# Shaping a minibinder for pseudoazurin

The target was pseudoazurin from Alphaproteobacteria: MLTKLMMTAALALTATLAQAETIEVHMLNKGEAGAMVFEPAFVAAQPGDVIHFIPTDKGHNVEAIEGMVPDGVEGFKSKINAEFELTVDAEGVYGIKCTPHYAMGMVALIQVGAPVNLDEAEAVRQRGKAQARMADLIAQVE

The starting binder was this 66-residue chain: LPIEEMSLDEFLEYLRRQDNPEARFILEWYDEDYGPNPGQLSEATRRELAEDLQTPYRYFRKYANQ

Predicted structure:
Amino acid sequence: MLTKLMMTAALALTATLAQAETIEVHMLNKGEAGAMVFEPAFVAAQPGDVIHFIPTDKGHNVEAIEGMVPDGVEGFKSKINAEFELTVDAEGVYGIKCTPHYAMGMVALIQVGAPVNLDEAEAVRQRGKAQARMADLIAQVE
Amino acid sequence: LPIEEMSLDEFLEYLRRQDNPEARFILEWYDEDYGPNPGQLSEATRRELAEDLQTPYRYFRKYANQ
């Protein structure tokens, strides 16, 4: 009897979980993984969430890595030093770079629900130190 | 000569004459990954690497005035 009432309340709670969550990502000259990083570099999100990229250090932006967004998602590229909000509606992985620091390894990966485009994303050739860093992020996809 | 028109070797030499932390960072990055075998790089790899190294410095020059 109690478990049925709790399941009914849980269904009402799942309706409220349809609201967007905002997840902060900092753009840094130096972080835990070394020079030129997004922190966190791996983000687990749900459809409807907003990723808020914060230019904590100067000289950075947010750009979609070509071939590393779900089908039907337009590419994006923020201005240097700008705050940038990315609403993620399509399920899959979103590969992110900082335009000037891509070869230096400044990348992030956002997983939104089911990683439907993971095979395509893994096939993308990365630049410089981004190859090793992106491989580590892809290994975190569940 | 605009930096985006420099060869890899020209750009590395240009950076050695600069006195700023971005130039030092780019040179250290290059020496660590490519310093042991600089003469073995293909022409295509050299062009790609030149672009990869020039890009952060071009943005640094623009950003440093803000």

However plausible they seem, these structures and binding effects were all computed, not measured.

## The lysine at K129 and the patch around M104

When we introduced E32F+D33S+Y63F into the starting binder, our first parent, what we saw was far looser predicted binding. Binder E32 had formed a salt bridge with target K129, D33 had grazed the same lysine, and Y63 had rested on target K58 and G59. The variant could not be placed reliably, so I can only infer that removing both acids near that positive charge was costly.

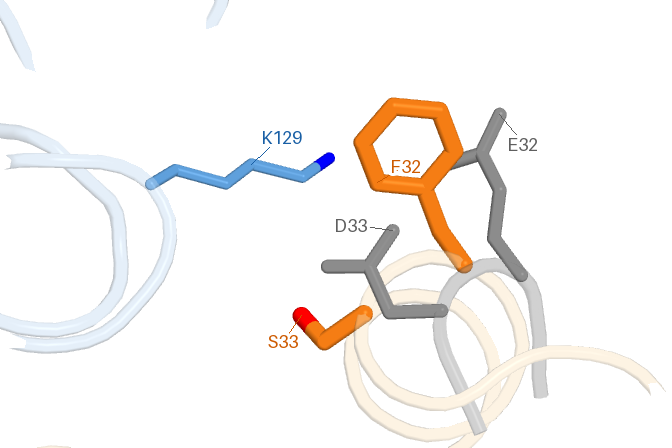
E32F+D33S beside target K129, overlaid on the parent's pose, with old side chains gray, new ones orange and target residues blue. Here and below, any dashes link polar atoms that lie close in one sampled model; a bond that most other predictions lack is treated as absent in the text.

The way I read the prediction, F25M+E48W+P56W was a large loss for binding. On binder helix 2, F25 had covered target A35, M36 and M104, whereas methionine only brushed M36. On helix 3, W48 gave up salt bridges to target R125 and R127. W56 exchanged target P100 for M36, H101 and M104, even hydrogen bonding to H101, but that apparently could not compensate.

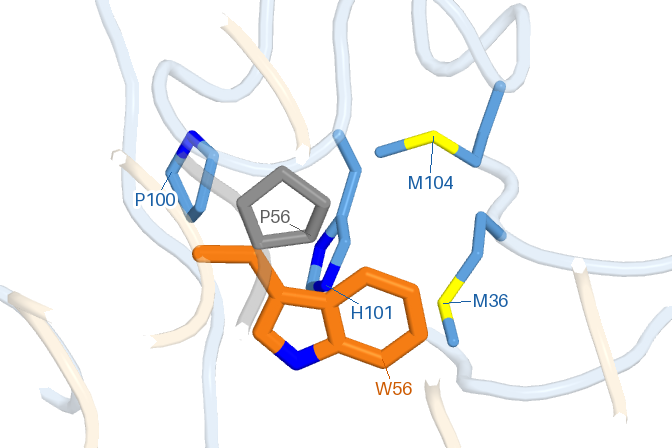
P56W among target M36, P100, H101 and M104.

It was through D33Y+T55E+Q66D that the binder was modified next, and its predicted affinity held steady. Y33 leaned against target K129, and binder Y34 and L53 picked up target K129 and M104, respectively. Meanwhile, position 55 let go of target P100, D66 made no lasting contact, and binder E48 lost target R125. Gains and losses may have cancelled, and the parent stayed.

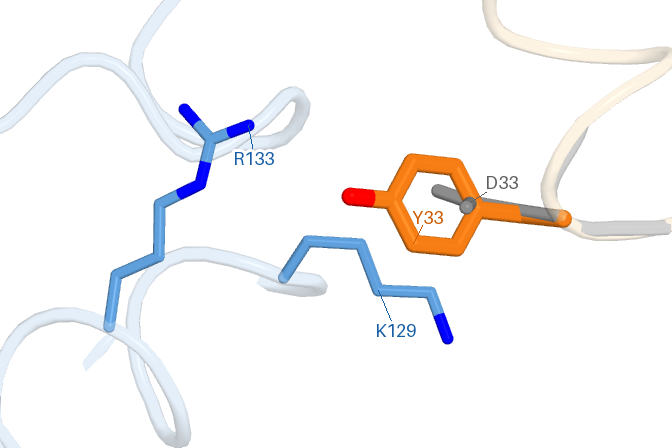
D33Y near target K129 and R133, with the parent overlaid on the new pose.

The W29Q+E32W+P56M variant was predicted to bind the target far less avidly than the parent. Binder W29 had lain against target M104 and K129, E32 had paired with that lysine, and P56 had met target P100. No dependable complex emerged. Glutamine is a poor substitute for a broad aromatic face, though any of the three mutations could have been responsible.

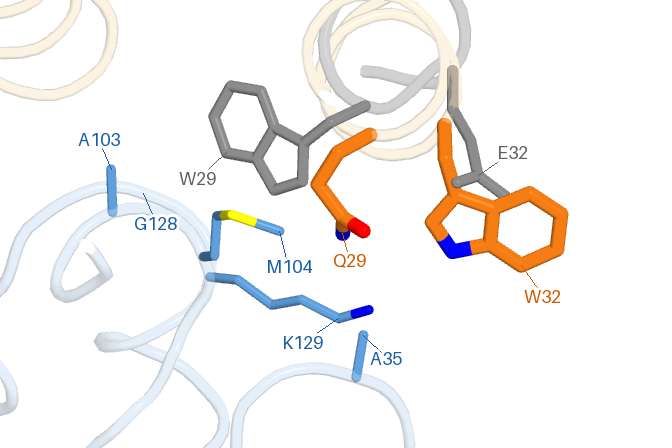
W29Q+E32W with target A35, A103, M104, G128 and K129.

D52Y+P56K appeared, in the prediction, to render the binder far less potent at binding than the parent. Binder D52 had touched target A103 and formed a salt bridge with R127. The variant had no trustworthy placement, but I suspect that losing this acid, while putting a lysine against the nonpolar ring of target P100, suited neither site.

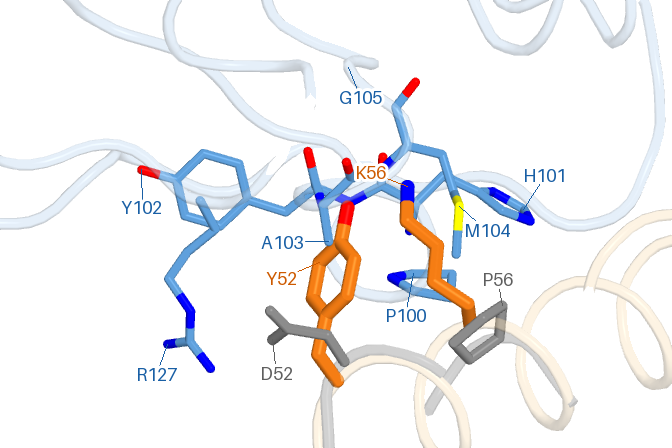
D52Y+P56K overlaid on the parent's pose, near target P100, A103, M104 and R127.

## The aromatic contacts at M36 and I80

There was reason to expect that F25Y+Q54R+A64G made binding stronger. Y25 kept target A35 and M36 and exchanged M104 for N29, a polar neighbour that might suit a ring bearing a hydroxyl. Binder W29 also gained target A103, while P56 lost target P100. Neither R54 nor G64 held a steady contact, which pointed toward the tyrosine without proving its role. This design became the parent.

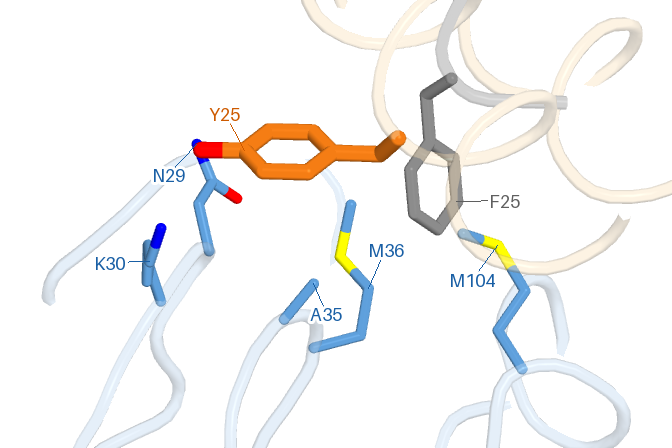
F25Y among target N29, K30, A35, M36 and M104.

When we introduced Y59L+Y63W into that parent, what we saw was much looser modelled binding. Binder Y59 had spanned target I80, T99 and P100, but leucine reached only P100. Position 63 touched target I80 with either ring, and binder Y25 lost target A35. The reach of Y59 probably mattered, and a new hydrogen bond from binder W29 to the backbone of target M104 did not rescue the design.

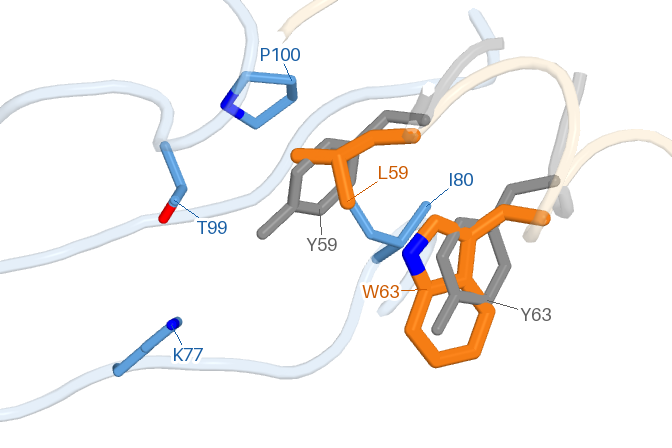
Y59L+Y63W beside target K77, I80, T99 and P100.

As I saw it, Y25M+E32T was a loss for predicted binding. M25 retained target N29 and M36 but not A35, and T32 had no charge to offer target K129. Other contacts shifted in both directions, with binder E48 losing its salt bridge to target R125. The missing ring, the missing acid or both could have accounted for the decline.

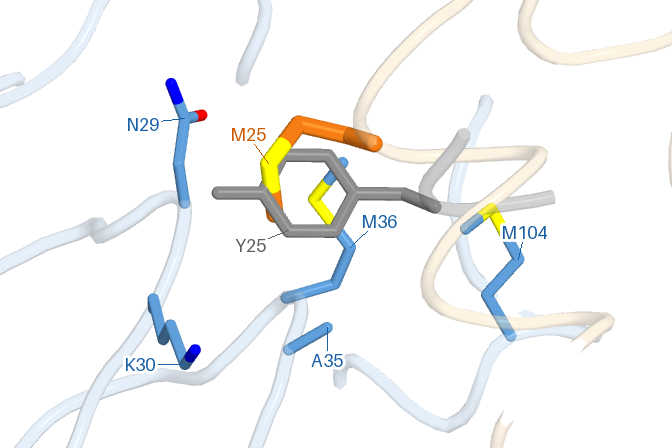
Y25M with target N29, K30, A35, M36 and M104.

It was through Y25F+L41M+R61L that the parent was altered next, and its computed affinity fell. Without the hydroxyl, position 25 lost target A35, and binder W29 slipped off target A103, although binder E28 gained a salt bridge to target K30. This fitted a preference for tyrosine over phenylalanine. Still, positions 41 and 61, which had no steady target contact, might have affected the binder's own fold.

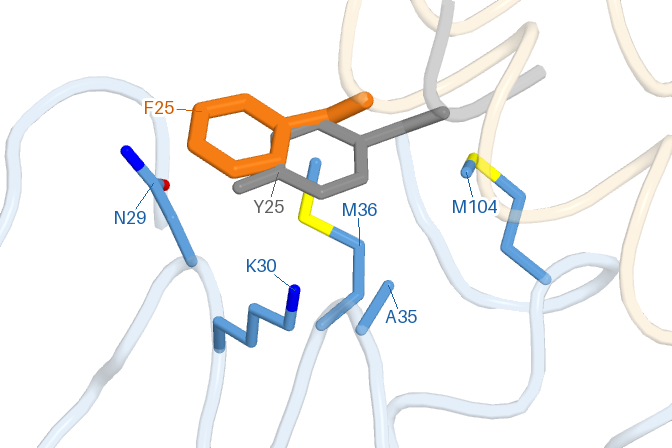
Y25F facing target N29, K30, A35, M36 and M104.

## The arginine at R127 and its neighbours

The E22Y+I26W+E48W variant was expected to bind far less avidly than the parent. Binder E22 had hydrogen bonded to target H101, I26 had nestled against target M104, and E48 had paired with target R125 and R127. No reliable arrangement was found. Three bulky rings may have crowded the interface while taking away two useful acids.

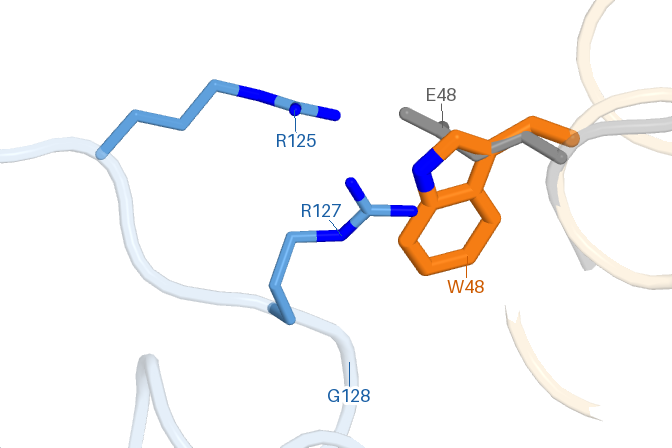
E48W overlaid on the parent's pose, beside target R125, R127 and G128.

E32D+D52Q+P56V seemed, by computation, to leave the binder much less potent at binding than the parent. D32 kept the charge facing target K129 but shortened its reach, Q52 removed the charge facing target R127, and valine replaced a proline that sat on target M104. With no credible complex to inspect, I could not tell which of these modest changes mattered most.

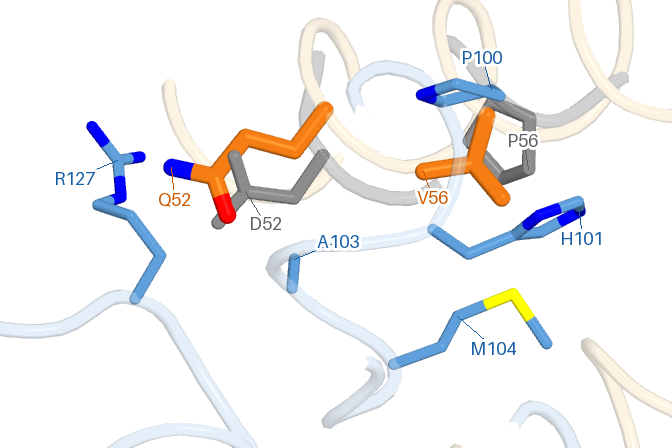
D52Q+P56V overlaid on the parent's pose, near target P100, A103, M104 and R127.

There was reason to expect that E32K+D52H+P56K made binding far weaker. The acids that had paired with target K129 and R127 were gone, and a lysine replaced the proline beside target M104. Again the placement was uncertain, but repulsion between the added lysines and this positively charged stretch of the target seemed a reasonable explanation.

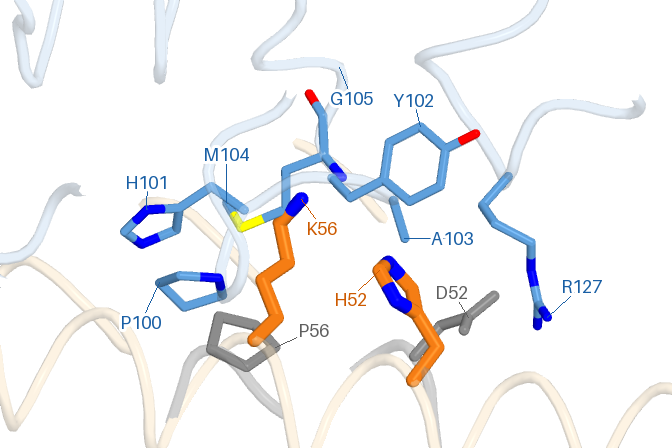
D52H+P56K overlaid on the parent's pose, with target P100, A103, M104 and R127.

## Helix 2 against M104 and K129

When we introduced Y25L+W29F+D33H, what we saw was steady predicted binding. L25 touched target N29, K30 and M36, while F29 kept target M104 and K129. H33 rested against that lysine, which lost its salt bridges to binder positions 32 and 33, and binder E28 gained one to target K30. So neither a ring at 25 nor those two bridges looked indispensable. The parent was retained.

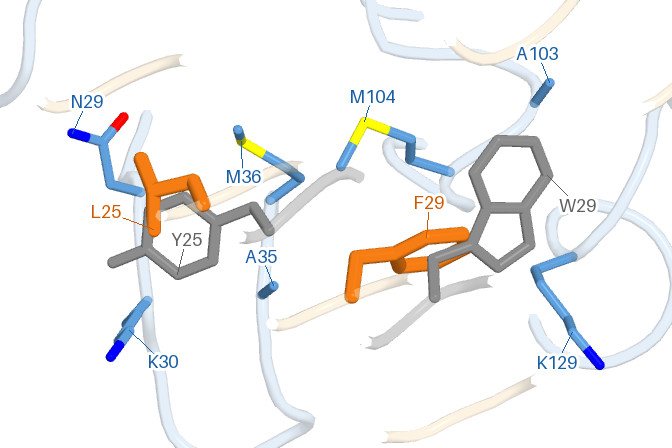
Y25L+W29F among target N29, K30, M36, M104 and K129.

To my eye, Y25L+W29D+T55S was a large loss for modelled binding. Binder W29 had covered target A103, M104 and K129, and T55 had touched target P100, but the variant found no convincing position. Since L25 had just been tolerated, I suspected the aspartate, a short, charged group facing largely nonpolar surface, although S55 could have contributed.

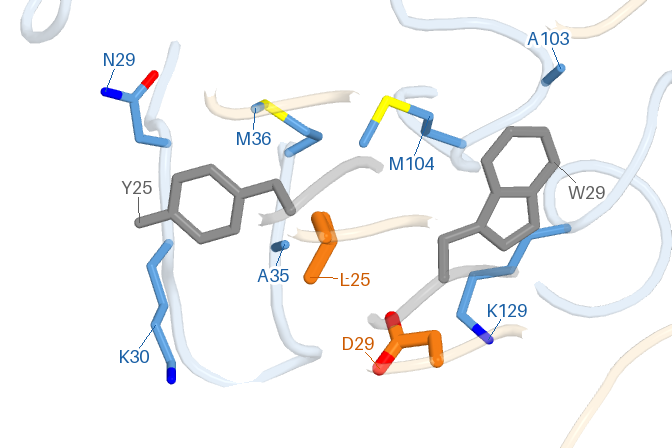
Y25L+W29D overlaid on the parent's pose, near target N29, M36, A103, M104 and K129.

It was through P21E+W29F that the binder was changed next, and its predicted affinity rose. F29 held target M104 and K129 while releasing A103, and E21 just grazed target N29, where proline had made no steady contact. Binder E32 lost its salt bridge to target K129. These contacts did not explain the gain. Perhaps the smaller ring fitted more easily, or glutamate suited helix 2. Both mutations went forward in the new parent.

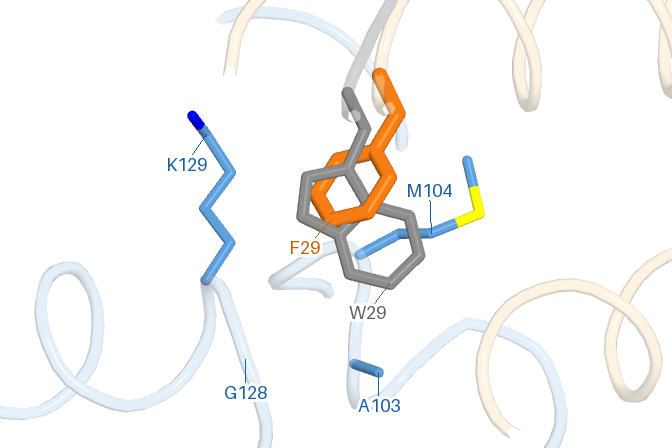
W29F beside target A103, M104, G128 and K129.

The I3L+F29W+P56A variant was likely, by prediction, to bind far less avidly than this parent. W29 added target A35 and a hydrogen bond to the M104 backbone, but A56 only skimmed target P100 and M104, where proline had packed. Binder Y25 shifted from target A35 and M36 toward K30, E48 lost its bridge to target R127, and L3 stayed out of contact. Because earlier parents had carried W29, the alanine was my main suspect.

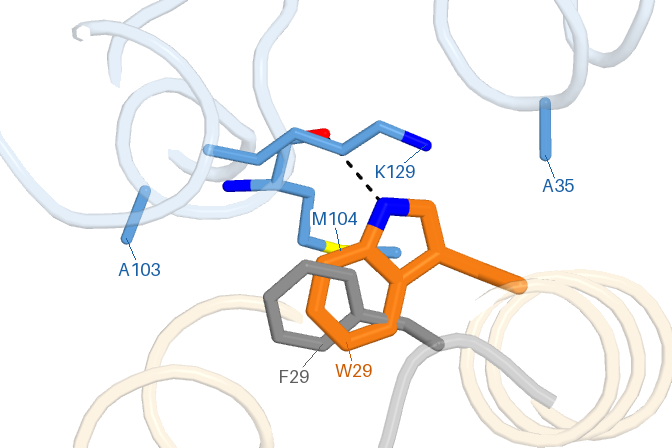
F29W with target A35, A103, M104 and K129.

E13A+D33M appeared to leave the binder about as potent as the parent in computed binding. Position 13, on helix 1, made no steady target contact either way. M33 lay against target K129 in place of a salt bridge, while binder E32 resumed pairing with that lysine and F29 gained target A103. One acid seemed able to cover for the other, and the parent stayed.

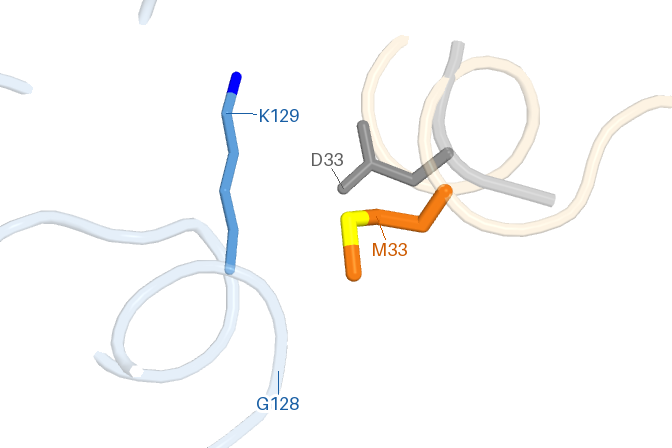
D33M next to target G128 and K129.

## The interface as a whole

The best design carried P21E+F25Y+W29F+Q54R+A64G and was predicted to bind far better than the start, with a confidently modelled interface.

Its sequence was: LPIEEMSLDEFLEYLRRQDNEEARYILEFYDEDYGPNPGQLSEATRRELAEDLRTPYRYFRKYGNQ

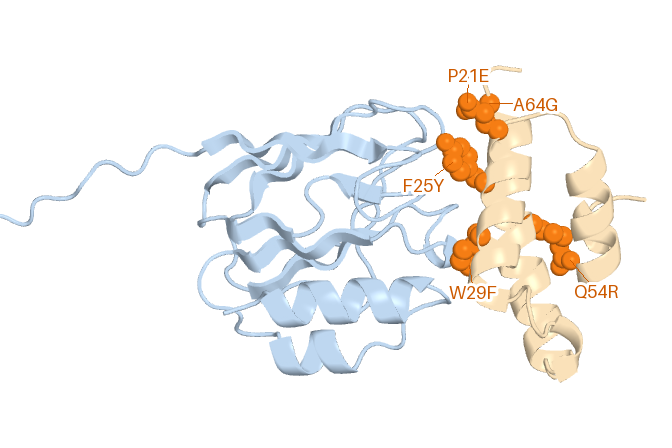
The final complex, with the target pale blue, the binder pale orange and side chains that differ from the start as orange spheres.

So what did this target want? The predictions favored a nonpolar centre, with binder I26, F29 and P56 gathered on target M104. Position 29 did best with an aromatic ring, apparently phenylalanine. Around that centre, they favored tyrosine at 25 against target N29, A35 and M36, though leucine was tolerated in one combination, and tyrosines at 59 and 63 against target I80, with Y59 extending to T99 and P100.

They also favored acids at the polar contacts: binder E48 and D52 for target R127, and binder E22 for target H101. Target K129 was more accommodating, accepting an acid at binder position 32 or 33, or packing alone in one design.

The designs that fared worst put polar side chains at 29, replaced P56, removed the acid at 48 or 52, shortened Y59, or stripped both acids near target K129 while changing Y63. Every mutation came with others, so each lesson remained an inference, but the predictions favored keeping the compact nonpolar centre and avoiding added bulk or positive charge opposite target R127.